Designing an antibody against a Leptospira leucine rich repeat protein

A loop glutamate stood out in the binding site on this target, a leucine rich repeat protein from Leptospira. Both the heavy chain (HC) and light chain (LC) of the starting antibody Fv reached it. All structures and binding effects here were computed rather than measured, and may be mistaken.

Target sequence: MKFRLTKWIRLQKITICLFILTCFICELQAEEVEQGTYTDLTKALQNPSKVRVLNLSGQELATLPKEIGQLQNLQELYLNGNQLKTLPSEIEFLKKLKILRLYQNEFSSAEKERIRKALPNCEVDFGDK

Starting antibody: VH: QVQLQESGPGLVKPSETLSLTCTVSGFLDEHVLYHWVRQAPGKGLEWLGVITYAGDTKYNTPFTSRLTISVDTSKNQFSLKLSSVTAADTAVYYCARRDLAQGMHWGQGTLVTVSS VL: EIVLTQSPDFQSVTPKEKVTITCRASQSVNDFLHWYQQKPDQSPKLLIKHASTLASGIPSRFSGSGSGTDFTLTINSLEAEDAATYYCQQPNGYPRTFGQGTKLEIK

In silico complex, binder last:
């Protein structure tokens, strides 16, 4: 009787733990599937292959970390309203990038040309008229 | 958690140079901006300027001839020098930086009084 | 320079009431607008980032709205500890600018 009750209590605890873990995993997966959009590069780098849209606009960035190149399935990158003068050379690894928005930054004409050459199949928009 | 602490003289004579240092706990982040902001007694907040880890600066227009912001990456510090001060420069001076996930981190502020 | 104009400059409000503070930008800042709370002898504290996102640790009675040029900070069911000066700030254009402040008193 004692040993059987103890086994039942352990089984209940294991079942509760598995249910909590399953709920947590489902919530994380649903959030990523529903939004597809990240606003935090550190979170995006936890699952780089799942990142499709990254919005780092208005975050007072002086430089973009080279780890951006790890997001090889990235399709849209928003960097509007920062203080960027350059992008890391690793942007060329973003082979699936279709949209790159760079309004209200500090790029030189030479750097804008370098970025367009690095991403020849991407719509790169600096907000120029 | 990042912390910022202003330090420097609390009293400066007119026409001299006000000099402050902000010490950042941990490391200076290569990717973000570091700011100086001041507040005259009973008045609003006034942005002075900003510096990057690489030493690039932008200053508020009225201060471009008097203000120098610098960075010492080996000491995790950035500094402010304001020349030719007057009583109008009496204020609490804050250093601050943006945290990408948590908003802004501000120092506690230091009062600098310009008086004879 | 992007000028931020707050309204009102001062407001005295009874506890539990709803308070609305406005900020108007002289040109569009999109959603790049922050709200700060500053109590006497303290550093500014971030309340709302990017017009509407509540900062970490800020009570849910605070909210922000707006985009472009017109922005609003709302405090639902005001509490005594909310007595402070509130500033809007645009964090993107140069120079960085703050609103002139709204002083809120509780009576």
């Amino acid at each position: 009787m004692k040993f059987r009750l103890t086994k039942w209590i352990r089984l209940q605890k294991i079942t509760i733990c598995l249910f909590i873990l399953t709920c947590f995993i489902c919530e994380l997966q649903a959030e990523e599937v529903e939004q597809g959009t990240y606003t935090d590069l550190t979170k995006a780098l936890q699952n780089p292959s799942k990142v499709r849209v990254l919005n780092l606009s208005g975050q007072e960035l002086a430089t973009l970390p080279k780890e951006i190149g790890q997001l090889q399935n990235l399709q849209e990158l928003y960097l509007n309203g920062n203080q960027l003068k350059t992008l890391p050379s690793e942007i060329e690894f973003l082979k699936k990038l279709k949209i790159l928005r760079l309004y209200q930054n500090e790029f030189s004409s030479a750097e804008k040309e370098r970025i367009r050459k690095a991403l020849p199949n991407c719509e790169v928009d600096f907000g120029d008229k | 958690q990042v912390q910022l602490q202003e330090s420097g003289p609390g009293l400066v004579k007119p026409s001299e140079t006000l000099s402050l240092t902000c010490t950042v706990s941990g490391f200076l982040d290569e990717h973000v901006l570091y700011h100086w902001v001041r507040q005259a007694p009973g008045k609003g907040l006034e942005w002075l300027g900003v510096i990057t880890y690489a030493g690039d600066t932008k200053y508020n227009t009225p201060f471009t001839s008097r203000l120098t912001i610098s960075v010492d990456t080996s000491k995790n510090q950035f500094s402010l020098k304001l020349s030719s001060v007057t009583a109008a420069d009496t204020a609490v001076y804050y250093c601050a930086r943006r945290d990408l996930a948590q908003g802004m981190h501000w120092g506690q502020g230091t009062l600098v009084t310009v008086s004879s | 320079e992007i000028v931020l104009t707050q309204s009102p400059d001062f407001q005295s409000v009874t506890p539990k009431e709803k308070v609305t503070i406005t900020c108007r930008a002289s040109q569009s800042v999109n959603d790049f607008l922050h709200w700060y709370q500053q109590k006497p002898d303290q550093s500014p504290k971030l309340l709302i980032k990017h017009a509407s996102t509540l900062a970490s640790g800020i009570p849910s009675r605070f909210s922000g709205s707006g985009s472009g040029t017109d922005f609003t900070l709302t405090i639902n069911s005001l509490e005594a500890e909310d007595a402070a000066t509130y500033y809007c700030q645009q964090p993107n254009g140069y120079p960085r600018t703050f609103g002139q402040g709204t002083k809120l008193e509780i009576k």

Residues are numbered sequentially along each chain, not by an antibody scheme. The glutamate, target E60, formed a hydrogen bond with HC H35 and a salt bridge with LC R96, while HC L33 and HC R98 lay against it. Each variant was built from, and compared with, the best design so far, called the reference.

1. With HC A to S at position 101 and LC D to N at position 31, predicted affinity was higher. The alanine, in CDR-H3, had grazed target D40, and the serine also brushed target T42. Neither residue at LC position 31 made a lasting contact. Such small differences did not clearly explain the gain, but both mutations were carried forward in the new reference.

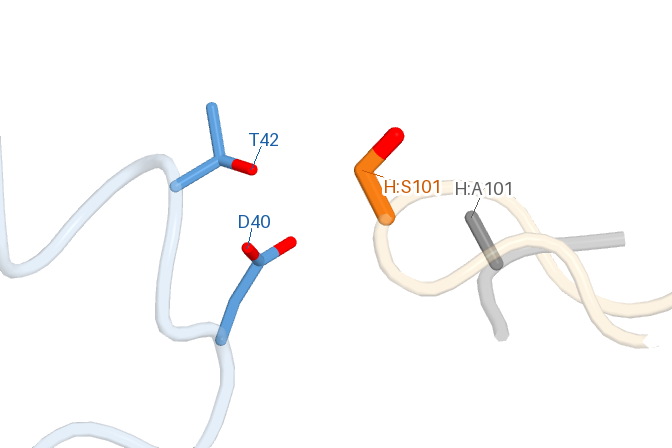
HC A to S at position 101 near target D40 and T42, with the old side chain gray, the new one orange and target residues blue. In every panel, a dashed line is a polar contact in that particular model; the text goes by what most predictions agree on, which may be fewer bonds.

2. HC L to F at position 33 came with LC N to D at position 92, and predicted binding was much weaker. The leucine had rested against target E60 and Q83, and the asparagine against target G81. The variant could not be placed reliably. A rigid ring may have crowded the target glutamate, or the added negative charge may have been unwelcome.

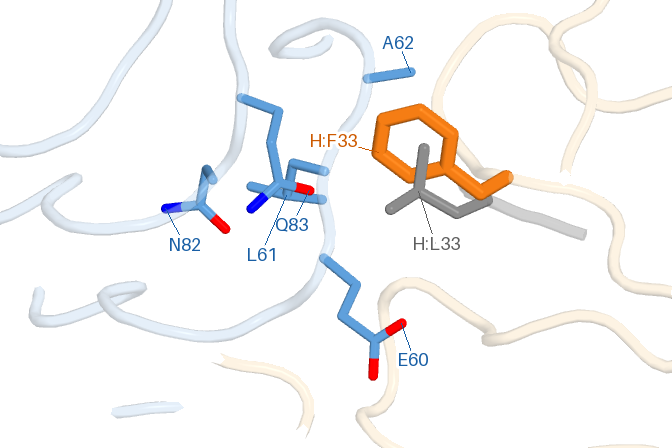
HC L to F at position 33, with target E60, A62 and Q83.

3. Two neighboring HC mutations, E to D at position 30 and H to F at position 31, made predicted affinity fall sharply. HC E30 had hydrogen bonded to target T63 through its own backbone. HC H31 had shared a backbone hydrogen bond with target A62, bonded to T63, and leaned on T63 and P65. No dependable pose emerged, perhaps partly because phenylalanine lacks histidine's hydrogen bonding ring nitrogens.

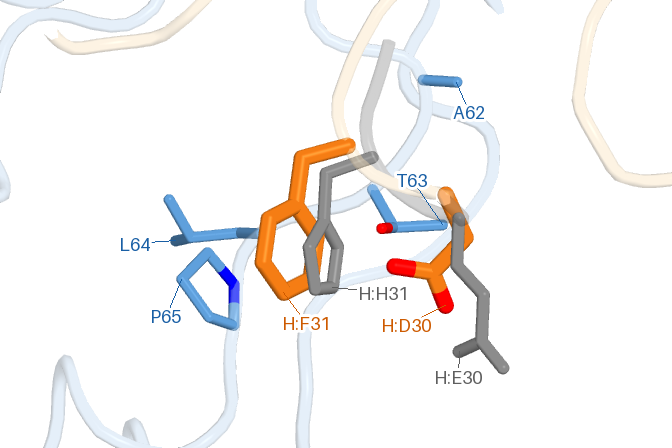
HC E to D at position 30 and H to F at position 31, with target A62, T63 and P65.

4. Pairing HC V to D at position 32 with HC L to I at position 100 greatly reduced predicted binding. The valine had only skimmed target E60 and A62, while the leucine sat against target L61. The new complex was uncertain. Aspartate might have repelled the target glutamate, or isoleucine's branching near the backbone might have disturbed CDR-H3.

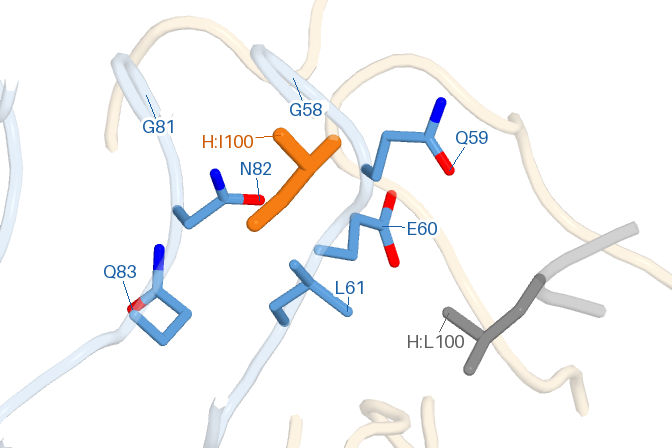
HC L to I at position 100, overlaid on the reference pose near target Q59, E60 and L61.

5. After HC E to S at position 30 and HC D to Q at position 56, predicted affinity was far lower. Serine could in principle have kept the backbone hydrogen bond to target T63, but neutral glutamine could not reproduce the salt bridge from HC D56 to target K85. That made the lost charge pair a plausible cause, though there was no trustworthy pose to check.

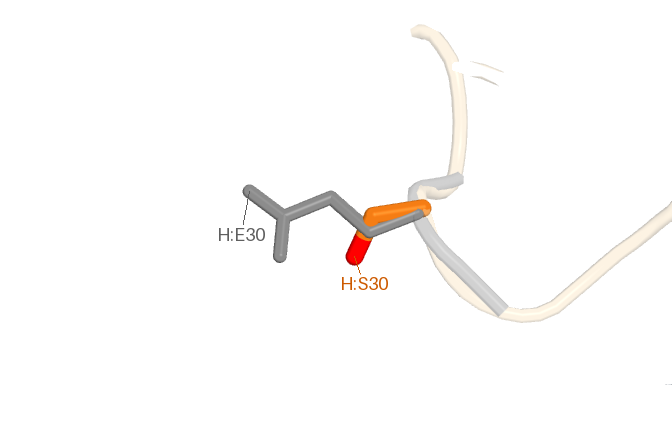
HC E to S at position 30, overlaid on the reference pose, with no target residue close enough to draw.

6. HC V to L at position 32 plus HC R to T at position 98 was expected to reduce affinity substantially. The valine's contacts had been marginal, whereas the arginine had stretched along target Q59 and E60. Threonine may have been too short to cover that surface, or leucine too large for its space. The binding geometry remained unsettled.

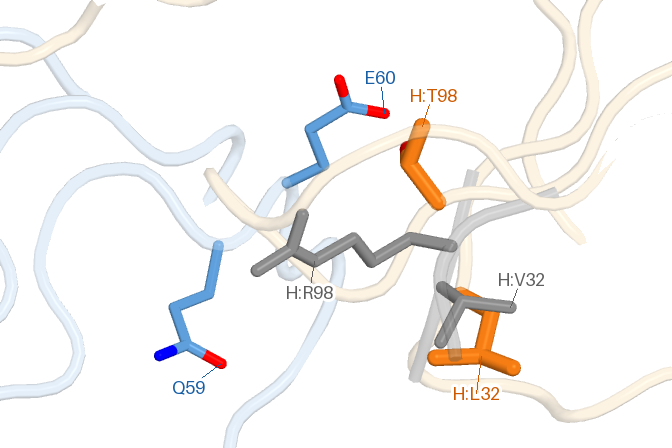
HC V to L at position 32 and R to T at position 98, overlaid on the reference pose beside target Q59 and E60.

7. LC F to D at position 32 and LC Y to E at position 94 left predicted binding far weaker. The phenylalanine had covered target S57, G58 and G81, and the tyrosine had met target Q83. Glycines expose backbone that a flat ring can lie on, so trading rings for water-loving carboxylates probably removed useful packing. No convincing arrangement was found.

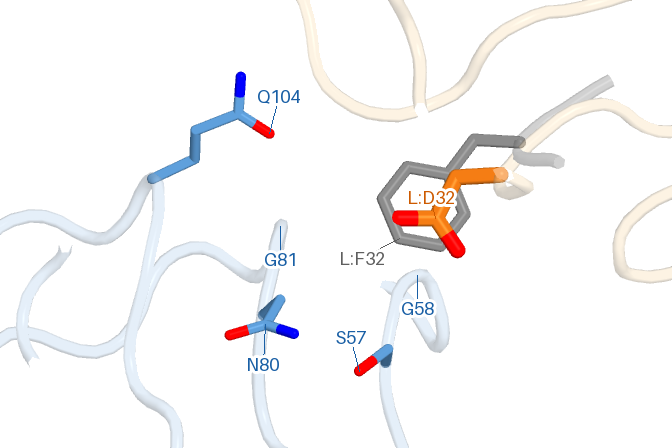
LC F to D at position 32, with target S57, G58 and G81.

8. When HC L to Y at position 33 was combined with LC F to M at position 32, predicted affinity fell steeply. The new contacts could not be established. As in variant 2, a ring replaced the leucine beside target E60 and Q83, again suggesting limited room. Flexible methionine may also have covered the target glycines less well than phenylalanine.

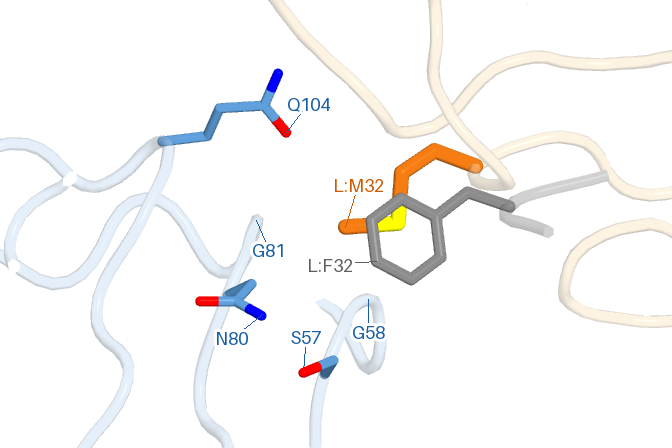
LC F to M at position 32, with target S57, G58 and G81.

9. This variant carried HC V to W at position 32 and LC N to S at position 92, and its predicted binding was greatly reduced. The valine had hardly reached the target, while the asparagine had touched target G81. Bulky tryptophan might have distorted CDR-H1, but without a credible pose the contacts offered no explanation.

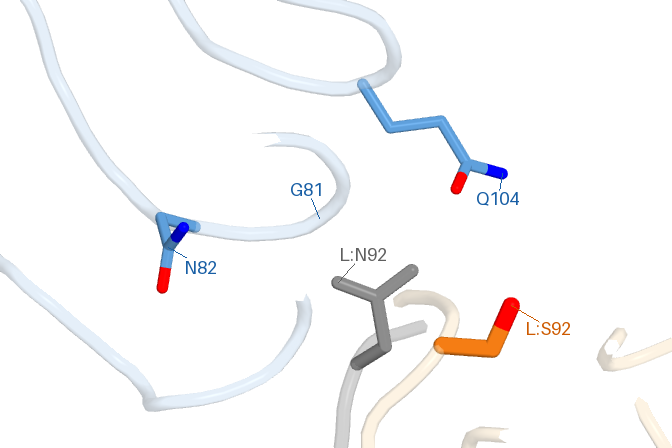
LC N to S at position 92, with target G81, N82 and Q104.

10. LC N to G at position 30 and LC R to L at position 96 gave a much lower predicted affinity. In the reference, the asparagine lightly touched target Q104, and the arginine only grazed target E60 and Q83, despite its salt bridge in the starting design. The variant's placement was unclear. Removing a positive charge near the glutamate may have mattered, as may loosening a loop with glycine.

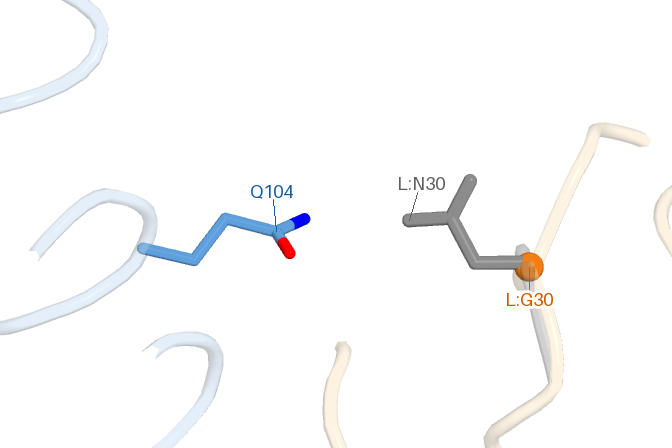
LC N to G at position 30, overlaid on the reference pose near target Q104.

11. With HC H to L at position 31 and HC R to S at position 98, predicted binding became much weaker. Leucine offered no polar side chain for target T63, and serine little bulk to replace the arginine against target Q59 and E60. Either loss could have accounted for the lack of a well-defined complex.

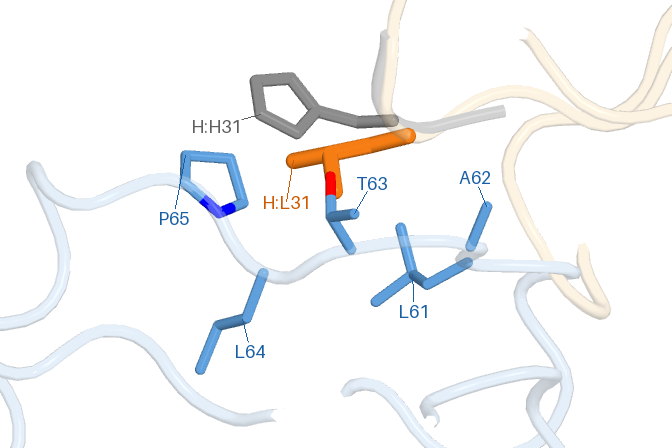
HC H to L at position 31, overlaid on the reference pose beside target A62, T63 and P65.

12. HC S to A at position 101, a reversion, together with LC N to S at position 92 left predicted binding essentially unchanged. The alanine gave up the faint contact with target T42. LC S92 exchanged packing on target G81 for backbone and side chain hydrogen bonds to target Q104, and HC H31 gained a bond to the backbone of target T63. Tolerance of this serine pointed to tryptophan as the likelier problem in variant 9. The reference remained variant 1.

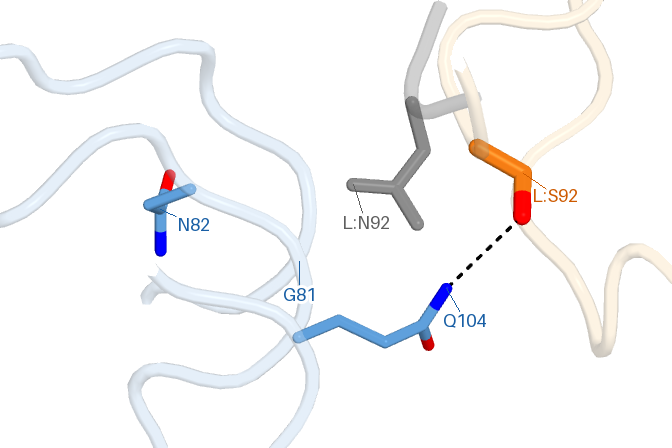
LC N to S at position 92, beside target G81, N82 and Q104.

13. HC D to S at position 56, accompanied by LC S to T at position 56, was expected to reduce affinity severely. The LC serine had made no steady target contact, whereas the HC aspartate had paired with target K85. Although the variant had no reliable pose, the parallel with variant 5 strengthened the inference that this salt bridge mattered.

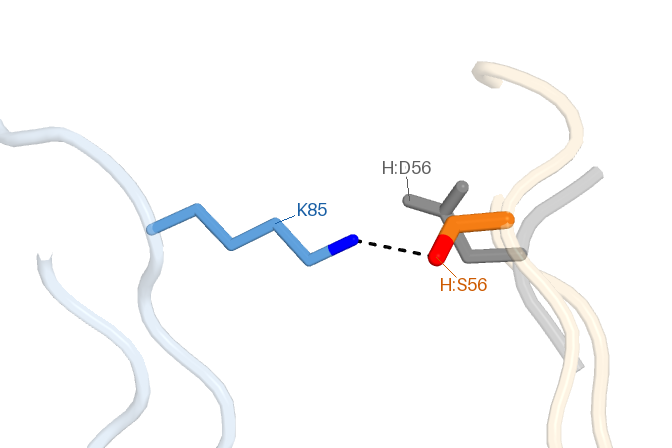
HC D to S at position 56, with target K85.

14. With HC T to S at position 52 and LC P to I at position 91, predicted affinity rose sharply. The smaller HC residue eased away from target A62. Where the proline had scarcely reached target E60, isoleucine settled against both G58 and E60, perhaps filling spare space. Elsewhere, HC R98 gained a salt bridge to target E60, HC H31 bonded to the backbone of target T63, and LC N92 traded packing on target G81 for a backbone hydrogen bond to Q104. Both mutations entered the reference, their separate contributions unknown.

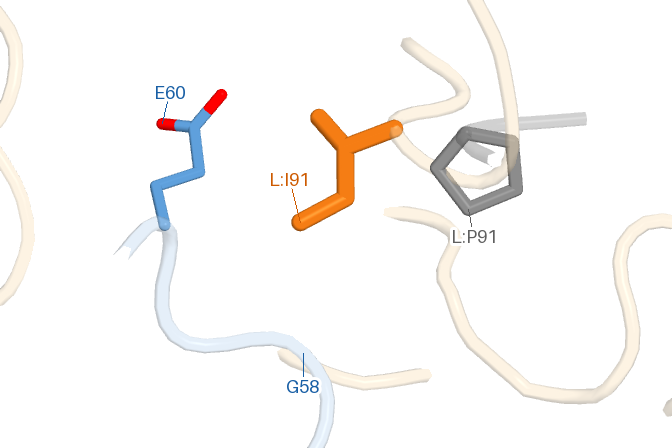
LC P to I at position 91, with target G58 and E60.

15. HC R to F at position 98 and HC G to R at position 103 improved predicted binding. The phenylalanine lay against target Q59, giving up the arginine's packing and salt bridge with target E60. HC position 103 had no stable target contact before or after. HC S101 gained a hydrogen bond to target T42, while LC I91 lost its packing on target E60. Given variants 6 and 11, bulk may have mattered more than charge at HC position 98, although the new arginine could have compensated from a distance. Both mutations were kept.

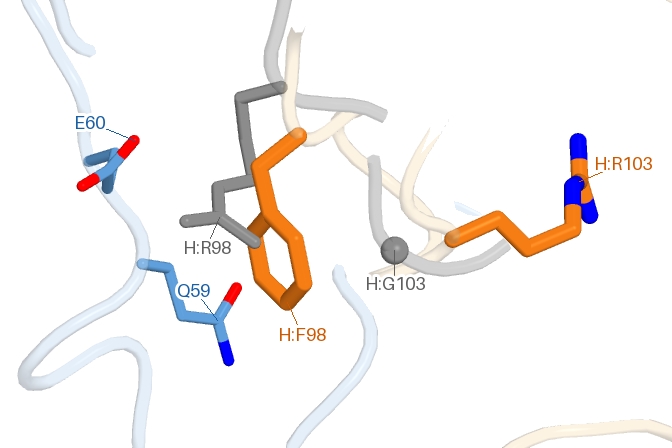
HC R to F at position 98 and G to R at position 103, with target Q59 and E60.

Variant 15 was the best design overall, retaining the mutations of variants 1 and 14. Its predicted binding was far stronger than the starting antibody's, and its interface was modelled with confidence.

Final antibody: VH: QVQLQESGPGLVKPSETLSLTCTVSGFLDEHVLYHWVRQAPGKGLEWLGVISYAGDTKYNTPFTSRLTISVDTSKNQFSLKLSSVTAADTAVYYCARFDLSQRMHWGQGTLVTVSS VL: EIVLTQSPDFQSVTPKEKVTITCRASQSVNNFLHWYQQKPDQSPKLLIKHASTLASGIPSRFSGSGSGTDFTLTINSLEAEDAATYYCQQINGYPRTFGQGTKLEIK

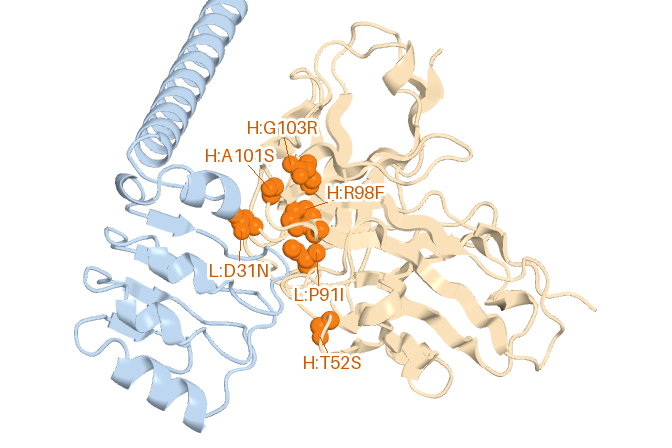
The whole final complex, with the target pale blue, the antibody pale orange and side chains that differ from the start as orange spheres.

The predictions favored polar partners for the target's charges: HC H35 and LC R96 for E60, HC D56 for K85, and HC K58 for E106. Hydrogen bonds extended the interface, from HC E30 and H31 to target T63, HC S101 to target T42, HC Q102 to target T39 and Q59, and asparagine or serine at LC position 92 to target Q104.

For packing, they favored leucine at HC position 33, rings at LC positions 32 and 94 over the target glycines and Q83, isoleucine at LC position 91 beside target G58, and a large side chain at HC position 98 against target Q59. Because mutations came in pairs, these preferences remained inferences. On that evidence, the changes to avoid were rings at HC position 33, small residues at HC position 98, acids in place of the LC rings, and loss of HC H31, V32 or D56, or of LC R96.